# Substitutions in a minibinder against a plant protein phosphatase

The starting design was a 92-residue helical minibinder directed at a protein-serine/threonine phosphatase from flowering plants (Mesangiospermae). All structures and binding effects described here were computed, not measured.

Target sequence: MVGEIDTAALCKTRKKLHSSFRRRTRILGSDPKQIRTHNVDPVPGAGEKPPPEERKSVRACESYGHVSVVGRRREMEDAVAVAPALADGSYDFFGVYDGHGGARVADACRERMHLVLADVAGGDWPGAGEEGRWREVMGEVFRRVDAEAGKAEEDRTVGTTAVVAMVGPKLVVVANCGDSRAVLCRGGLAVPLSQDHKPDRPDEMERVEAAGGRVINWGGYRVLGVLATSRSIGDYYLKPYVIPEPEVTVTNRTEEDEFLIVASDGLWDVISNEIACKITRKCLSGQASRIFRHVVGGSAASKAAAFLVELAIAQGSRDNITVVVVELKRFGDGSAPLSEQV

Starting binder sequence: MSRSFFDLSLDEIFNNSNLSKEEFEGMSISDLVIYAFIHSDDDDDDDDDDDDDDDDERREELVHYTRMFFESRDSGDEEEIKERLIELIEKR

Predicted structure:
Amino acid sequence: MVGEIDTAALCKTRKKLHSSFRRRTRILGSDPKQIRTHNVDPVPGAGEKPPPEERKSVRACESYGHVSVVGRRREMEDAVAVAPALADGSYDFFGVYDGHGGARVADACRERMHLVLADVAGGDWPGAGEEGRWREVMGEVFRRVDAEAGKAEEDRTVGTTAVVAMVGPKLVVVANCGDSRAVLCRGGLAVPLSQDHKPDRPDEMERVEAAGGRVINWGGYRVLGVLATSRSIGDYYLKPYVIPEPEVTVTNRTEEDEFLIVASDGLWDVISNEIACKITRKCLSGQASRIFRHVVGGSAASKAAAFLVELAIAQGSRDNITVVVVELKRFGDGSAPLSEQV
Amino acid sequence: MSRSFFDLSLDEIFNNSNLSKEEFEGMSISDLVIYAFIHSDDDDDDDDDDDDDDDDERREELVHYTRMFFESRDSGDEEEIKERLIELIEKR
């Protein structure tokens, strides 16, 4: 069959597959063979209105999309938020929240994080060269959202990781708390924009122990033998050992920047940074469109996210899986420069 | 399983264009899908219909068996899918 198929045979195969597929109209991520799919709509405030066509001045993203599924778990505790042109500004917001102990804190982050960010920034995003102000803004945002999560007594053992990416015309800003992760593909190479908060990371272990806590290895390193991440939103019963303070990277965009992947550990536990970037690169060059050609709607980035999720399941992921793919607008594609002089 | 065998083994495998048929036969179907996609030619090389028709057939066949794998997991088609993926990889 392979290598003996000519173009005419492919047309026949394509017609047969097309007919069969029409009877069982399915969208990847809602496949009945998955235990359960959880596709999260954009949050309030993200704007369900279609954006203005291209936002005529400067576009930061060529496309973006996400898939979030329960995978092989019984409960969905992952959450995702996409807020394009946040506060009618020049930045698109992407947040991935990997909940534990329940879904409520991850859900609260999905509803609140980008709104608190817009409020703290006051409608005026820090510019290039203002890296310190980005750190101050993100620190305040995570602190406020954490304080909101601490108000419900029943949620003292509930928490979430949080990785947030703000994509603007000149900058990609990532704030990370936990072991979800953001990775940039730059010139075909994987560039992590966050470093996972694992209890055995030497500086994290030192911080936990200096606060009087312990990192215990019982089939994996855990703060007090309990939590496999050293930072999170919520988890008030583990304060001050587990903290909500994000690590922030501020990255100047370059002509070689291709896309960003923001995902929970349901992806990263089974697919490396480098492999995820190589796969996504192939998907965005057209291969995902071929695999999912009968899926109505969705961007190339959303189909790349779907492919990554299917591969993560096939690679044995037993967690919730959330993947956001953001295709970046390249400078050499005839777009205006991302500077003020444009 | 975050960084263990999968990370090291796949990176070494994916950087090696000289794997034998026996080595491919030892891989999982999902590893073979990843390998085949990473080593496939990009569509942006051409839009012509010369020798590229054979490349287009290989791309469409890769797409076909990848979809079968995703849609038919645990269906009993997995041996056929694996054999065809290996043939696709070896004919590159």

Binder helices 3 and 4 lay across a largely helical face of the target. Binder I34, F37 and F70 covered a hydrophobic patch formed by target I279, F307 and L311, while binder S30 and D31 hydrogen-bonded to target Q315. Acidic binder residues formed salt bridges with target K282, R290 and R293.

Each candidate was compared with the parent sequence, the best design up to that point. All substitutions were in the binder.

## 1. L8W+V63A

Loop residue L8 had no stable target contact, while V63 in helix 4 rested against target R290 and I291. The candidate came out ahead in the prediction and became the parent sequence. W8 made no lasting contact, and A63 kept both neighbors. The binder shifted, bringing its D56 into a salt bridge with target R290 and its R59 against the same arginine. The smaller alanine may have let helix 4 settle differently, although neither substitution was tested alone.

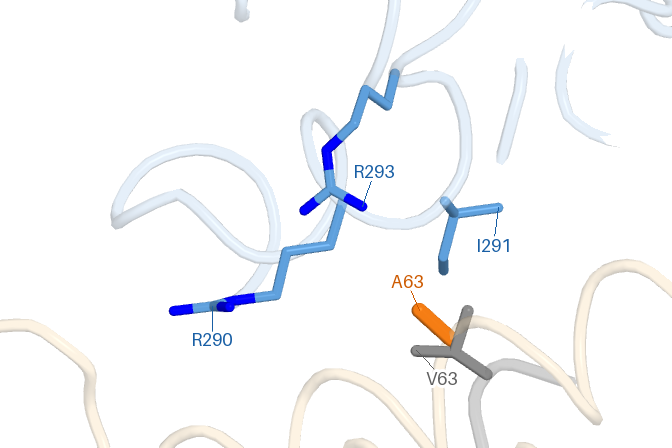
V63A beside target R290, I291 and R293, with the old side chain in gray, the new one in orange and target residues in blue. Throughout, dashed lines are the polar contacts of just the one model drawn; the discussion ignores those that don't recur across predictions.

## 2. F6A+D31E+T66I

Loop residue F6 lacked a target partner, D31 in helix 3 hydrogen-bonded to target Q315, and T66 in helix 4 lay against target I291 and F307. The calculation showed no clear preference, and the parent sequence was kept. E31 only grazed target Q315, while I66 retained threonine's contacts. Isoleucine suits such nonpolar neighbors, but the lost hydrogen bond could have masked any benefit.

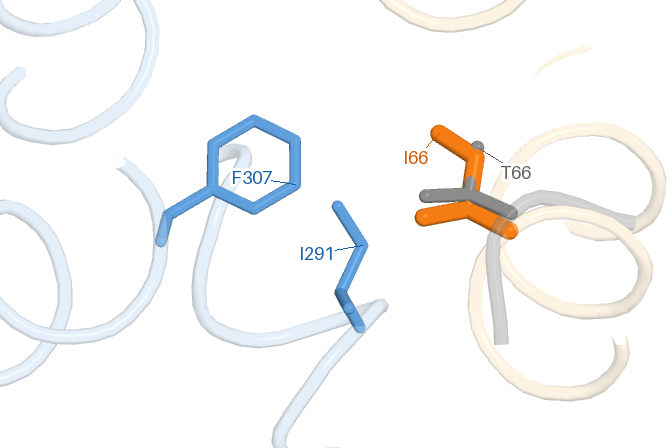
T66I with target I291 and F307.

## 3. D7E+S72V

Neither D7 nor S72, both in loops, touched the target consistently. This candidate was strongly disfavored by the calculation and was dropped. The new residues made no stable contacts either, and binder D11 moved away from the like-charged target E274. These contacts did not explain the result.

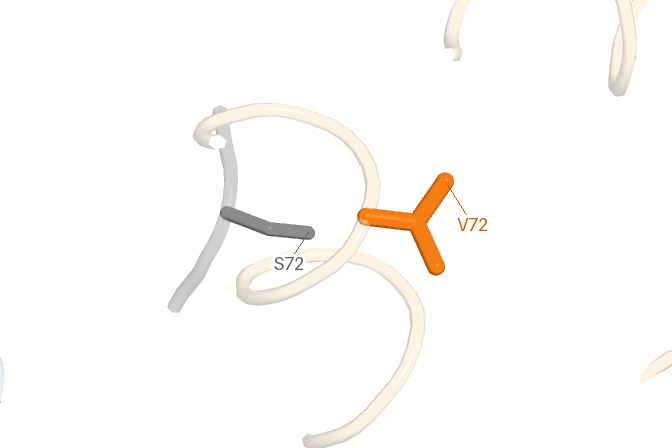
S72V, with the old binder superimposed on the new pose and no target residue near enough to draw.

## 4. F6A+D7E+D56K

Loop residues F6 and D7 had no regular partners, whereas D56 in helix 4 formed a salt bridge with target R290. The prediction placed the candidate about level with the parent sequence, which was retained. K56 lost the bridge, suggesting that this pairing was dispensable. The tolerance of D7E here pointed toward S72V as the likelier liability in candidate 3.

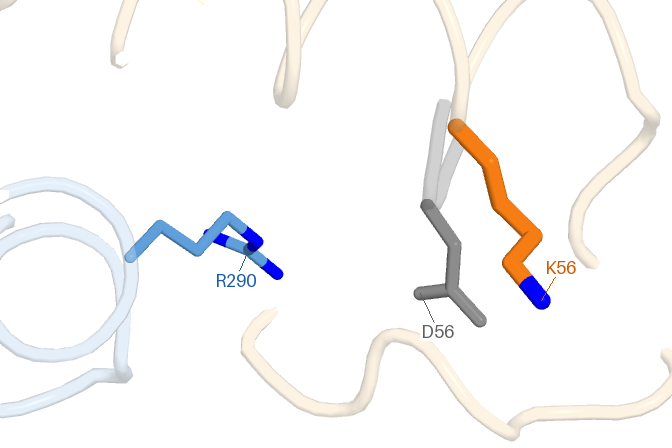
D56K with target R290.

## 5. F6A+F14V+S75P

F14 in helix 1 leaned on target I275, while F6 in its loop and S75 in helix 5 had no persistent contacts. The candidate was expected to be a stronger binder, and all three substitutions were carried forward. V14 only brushed target I275 and K278, and A6 and P75 gained no partners. In the shifted pose, binder L10 and D11 met target I275, and binder R73 lost its salt bridge to target E310. Removing the bulky ring may have let helix 1 repack, but no single substitution could be credited.

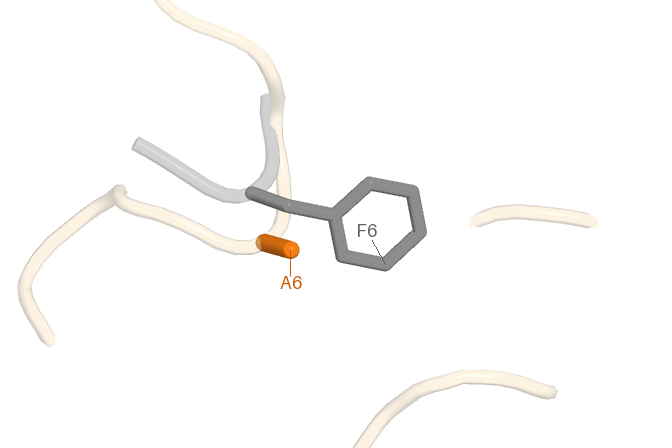
F6A, with no target residue close enough to be shown.

## 6. S30V+E60D+E71D

S30 in helix 3 touched target A314 and hydrogen-bonded to Q315. In helix 4, E60 bridged to target R290 and R293, and E71 had no stable partner. Predicted binding was essentially unchanged, so the parent sequence stood. V30 replaced the hydrogen bond with packing, D60 kept both bridges, and D71 paired with target R26. Small gains and losses may have canceled.

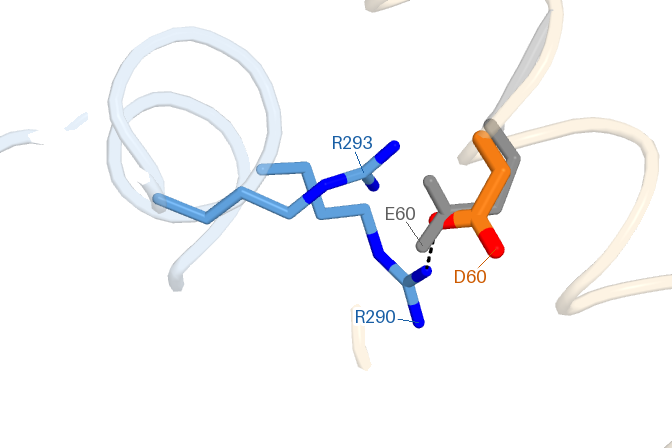
E60D with target R290 and R293.

## 7. R59H+E60G+E71D

In helix 4, R59 lay against target R290 and made a backbone hydrogen bond with Q287. Binder E60 paired with target R290 and R293, while binder E71 had no lasting contact. The candidate came out neither ahead nor behind in the prediction and was not adopted. H59 scarcely reached target R290, G60 lost both bridges, and D71 again paired with target R26. Either the lost bridges mattered little or the new one compensated.

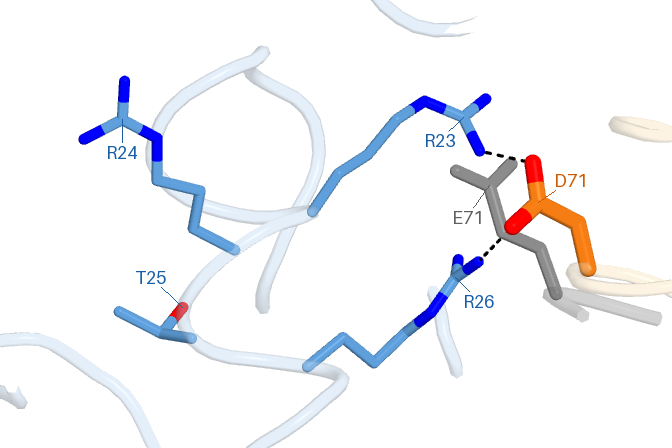
E71D beside target R23, R24, T25 and R26.

## 8. S30H+I38T+L62Q

In helix 3, S30 contacted target A314 and Q315, and I38 sat against target K278 and I279 with a backbone hydrogen bond to K282. L62 in helix 4 grazed target Q287. The candidate fell far behind in the prediction and was discarded. H30 hydrogen-bonded to the backbone of target A314, T38 retained only target K278, and Q62 had no stable contact. Binder D31 also lost target Q315, and binder I34 lost target I279. A small polar threonine and a bulky histidine plausibly unseated helix 3, though their effects were not separated.

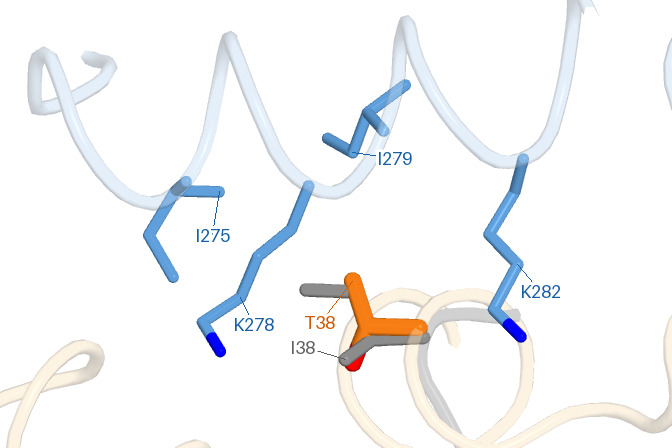
I38T with target I275, K278, I279 and K282.

## 9. L10S+F37Q+D56Q

L10 in helix 1 touched target I275, and D56 in helix 4 paired with target R290. F37 in helix 3 nestled among target I279, K282, C283, Q287, I291 and F307. The candidate was expected to be a weaker binder and was set aside. Q37 hydrogen-bonded to target Q287 but no longer packed against K282, C283 or I291. S10 added a hydrogen bond to target S272, and Q56 lost the salt bridge. The new polar bonds probably could not replace the aromatic ring's broad packing.

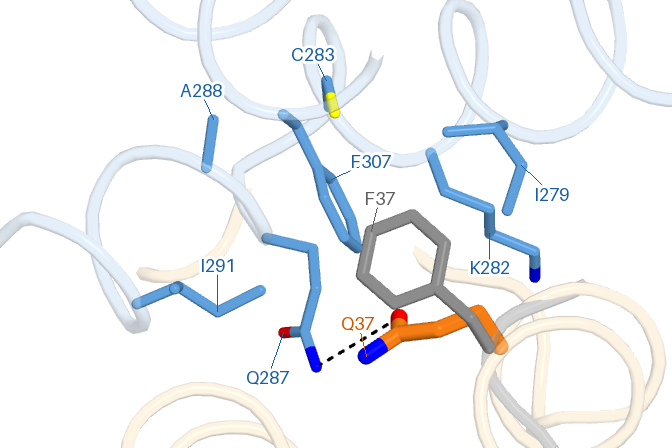
F37Q among target I279, K282, C283, Q287, A288, I291 and F307.

## 10. D7E+E60D

Loop residue D7 lacked a steady partner, while E60 in helix 4 lay along target R290 and bridged to it and R293. The calculation favored neither sequence, leaving the parent in place. E7 made no stable contact and D60 preserved both bridges, so a shorter acid appeared sufficient.

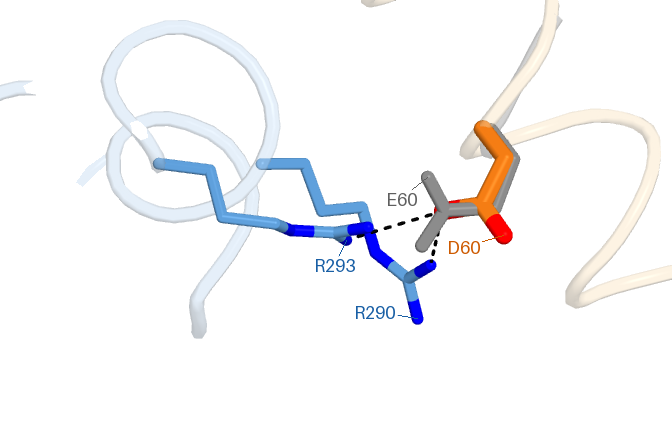
E60D with target R290 and R293, the old binder overlaid on the new pose.

## 11. I34N+F70Y+R73Q

I34 in helix 3 contacted target I279, L311 and Q315, and F70 in helix 4 covered target F307, E310 and L311. Loop residue R73 brushed target G29. The calculation heavily disfavored this candidate, and it was not kept. The binder could not be placed reliably, so no new contacts could be assigned. Adding polar groups at two positions facing the hydrophobic patch was a likely cause.

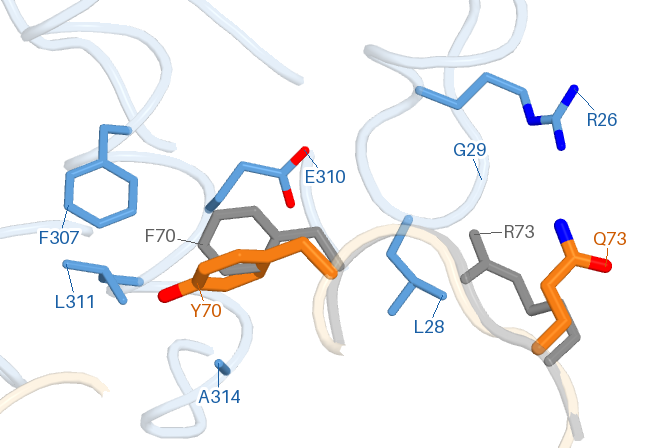
F70Y+R73Q laid onto the parent's pose, near target R26, L28, G29, F307, E310, L311 and A314.

## 12. D44L+R59Q

Loop residue D44 lightly touched target S285, and R59 in helix 4 contacted target Q287 and the like-charged R290. The candidate was expected to bind about as well as the parent sequence, which was retained. L44 found no partner, Q59 still rested on target R290, and binder D41 replaced D42 in the bridge to target K282. Removing the positive charge at position 59 seemed to offer little in this combination.

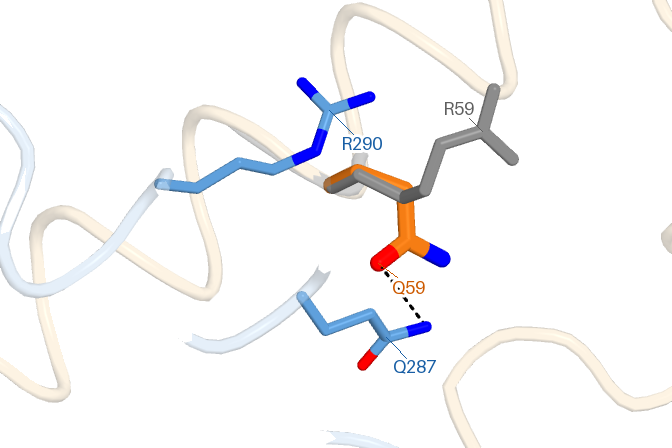
R59Q with target Q287 and R290, the old binder superimposed on the new pose.

## 13. F37A+A63L

F37 in helix 3 occupied the site around target I279, Q287 and F307, and A63 in helix 4 touched target R290 and I291. The prediction put this candidate far behind, and it was rejected. A37 made only glancing contacts. L63 kept alanine's neighbors, but binder R59 lost its hold on target Q287 and R290, and binder I34 left target I279. Loss of the ring probably left a cavity, and the larger leucine may also have displaced helix 4.

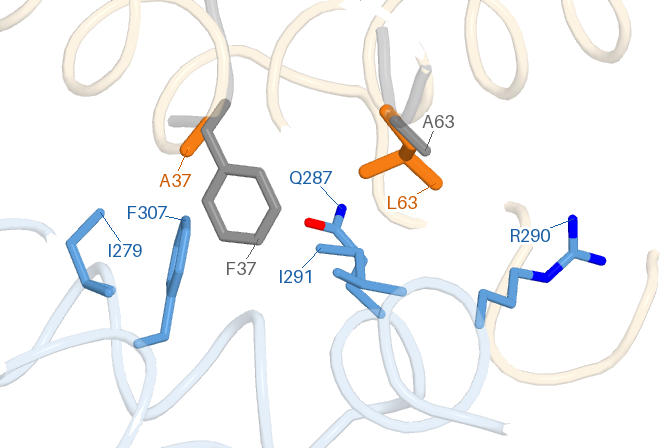
F37A+A63L with target I279, Q287, R290, I291 and F307, the old binder overlaid on the new pose.

## 14. N15A+D56E+E71R

N15 in helix 1 hydrogen-bonded to target K278. In helix 4, D56 paired with target R290, and E71 had no regular contact. The prediction was roughly a tie, and the parent sequence stayed. A15 lost the hydrogen bond, E56 kept the bridge, and R71 just reached target H294. The bond from position 15 thus appeared nonessential.

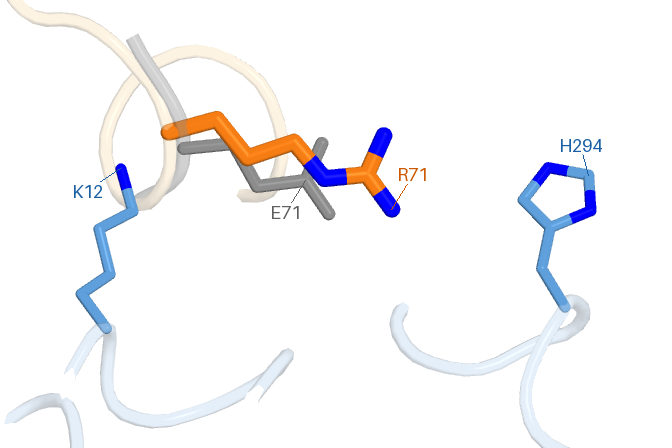
E71R near target K12 and H294, with the old binder laid onto the new pose.

## Final design and target preferences

The best design was candidate 5, which carried F6A+L8W+F14V+V63A+S75P relative to the start. It was expected to be a stronger binder than the starting design, and its interface was modeled with confidence.

Final binder sequence: MSRSFADWSLDEIVNNSNLSKEEFEGMSISDLVIYAFIHSDDDDDDDDDDDDDDDDERREELAHYTRMFFESRDPGDEEEIKERLIELIEKR

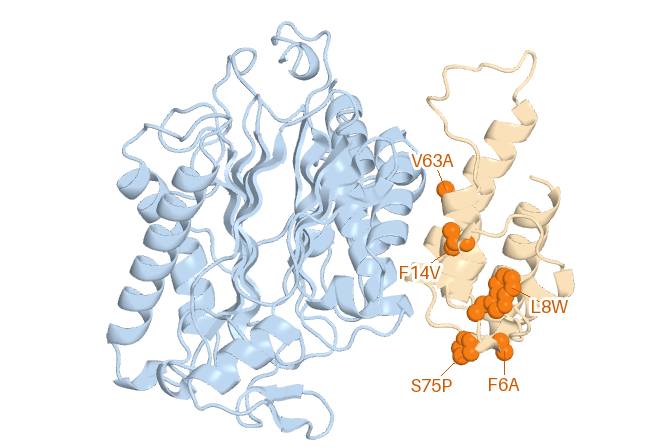
The final complex, with the target in pale blue, the binder in pale orange and side chains that differ from the start as orange spheres.

The predictions favored a hydrophobic center on the binder: aromatic F37 and F70 and aliphatic I34 and I38, together covering target I279, I291, F307 and L311. Smaller nonpolar residues at binder positions 14 and 63 accompanied the gains, though always alongside other substitutions. Around this center, binder S30 and D31 supplied hydrogen bonds to target Q315, and acids at binder positions 42, 43, 56 and 60 complemented target K282, R290 and R293. This rim was more forgiving, with varied side chains tolerated at binder positions 56, 59, 60 and 71.

The calculation disfavored every combination that made binder position 34, 37, 38 or 70 smaller or more polar, even when new hydrogen bonds formed. S30H, A63L and S72V also appeared only in strongly disfavored candidates and warranted caution.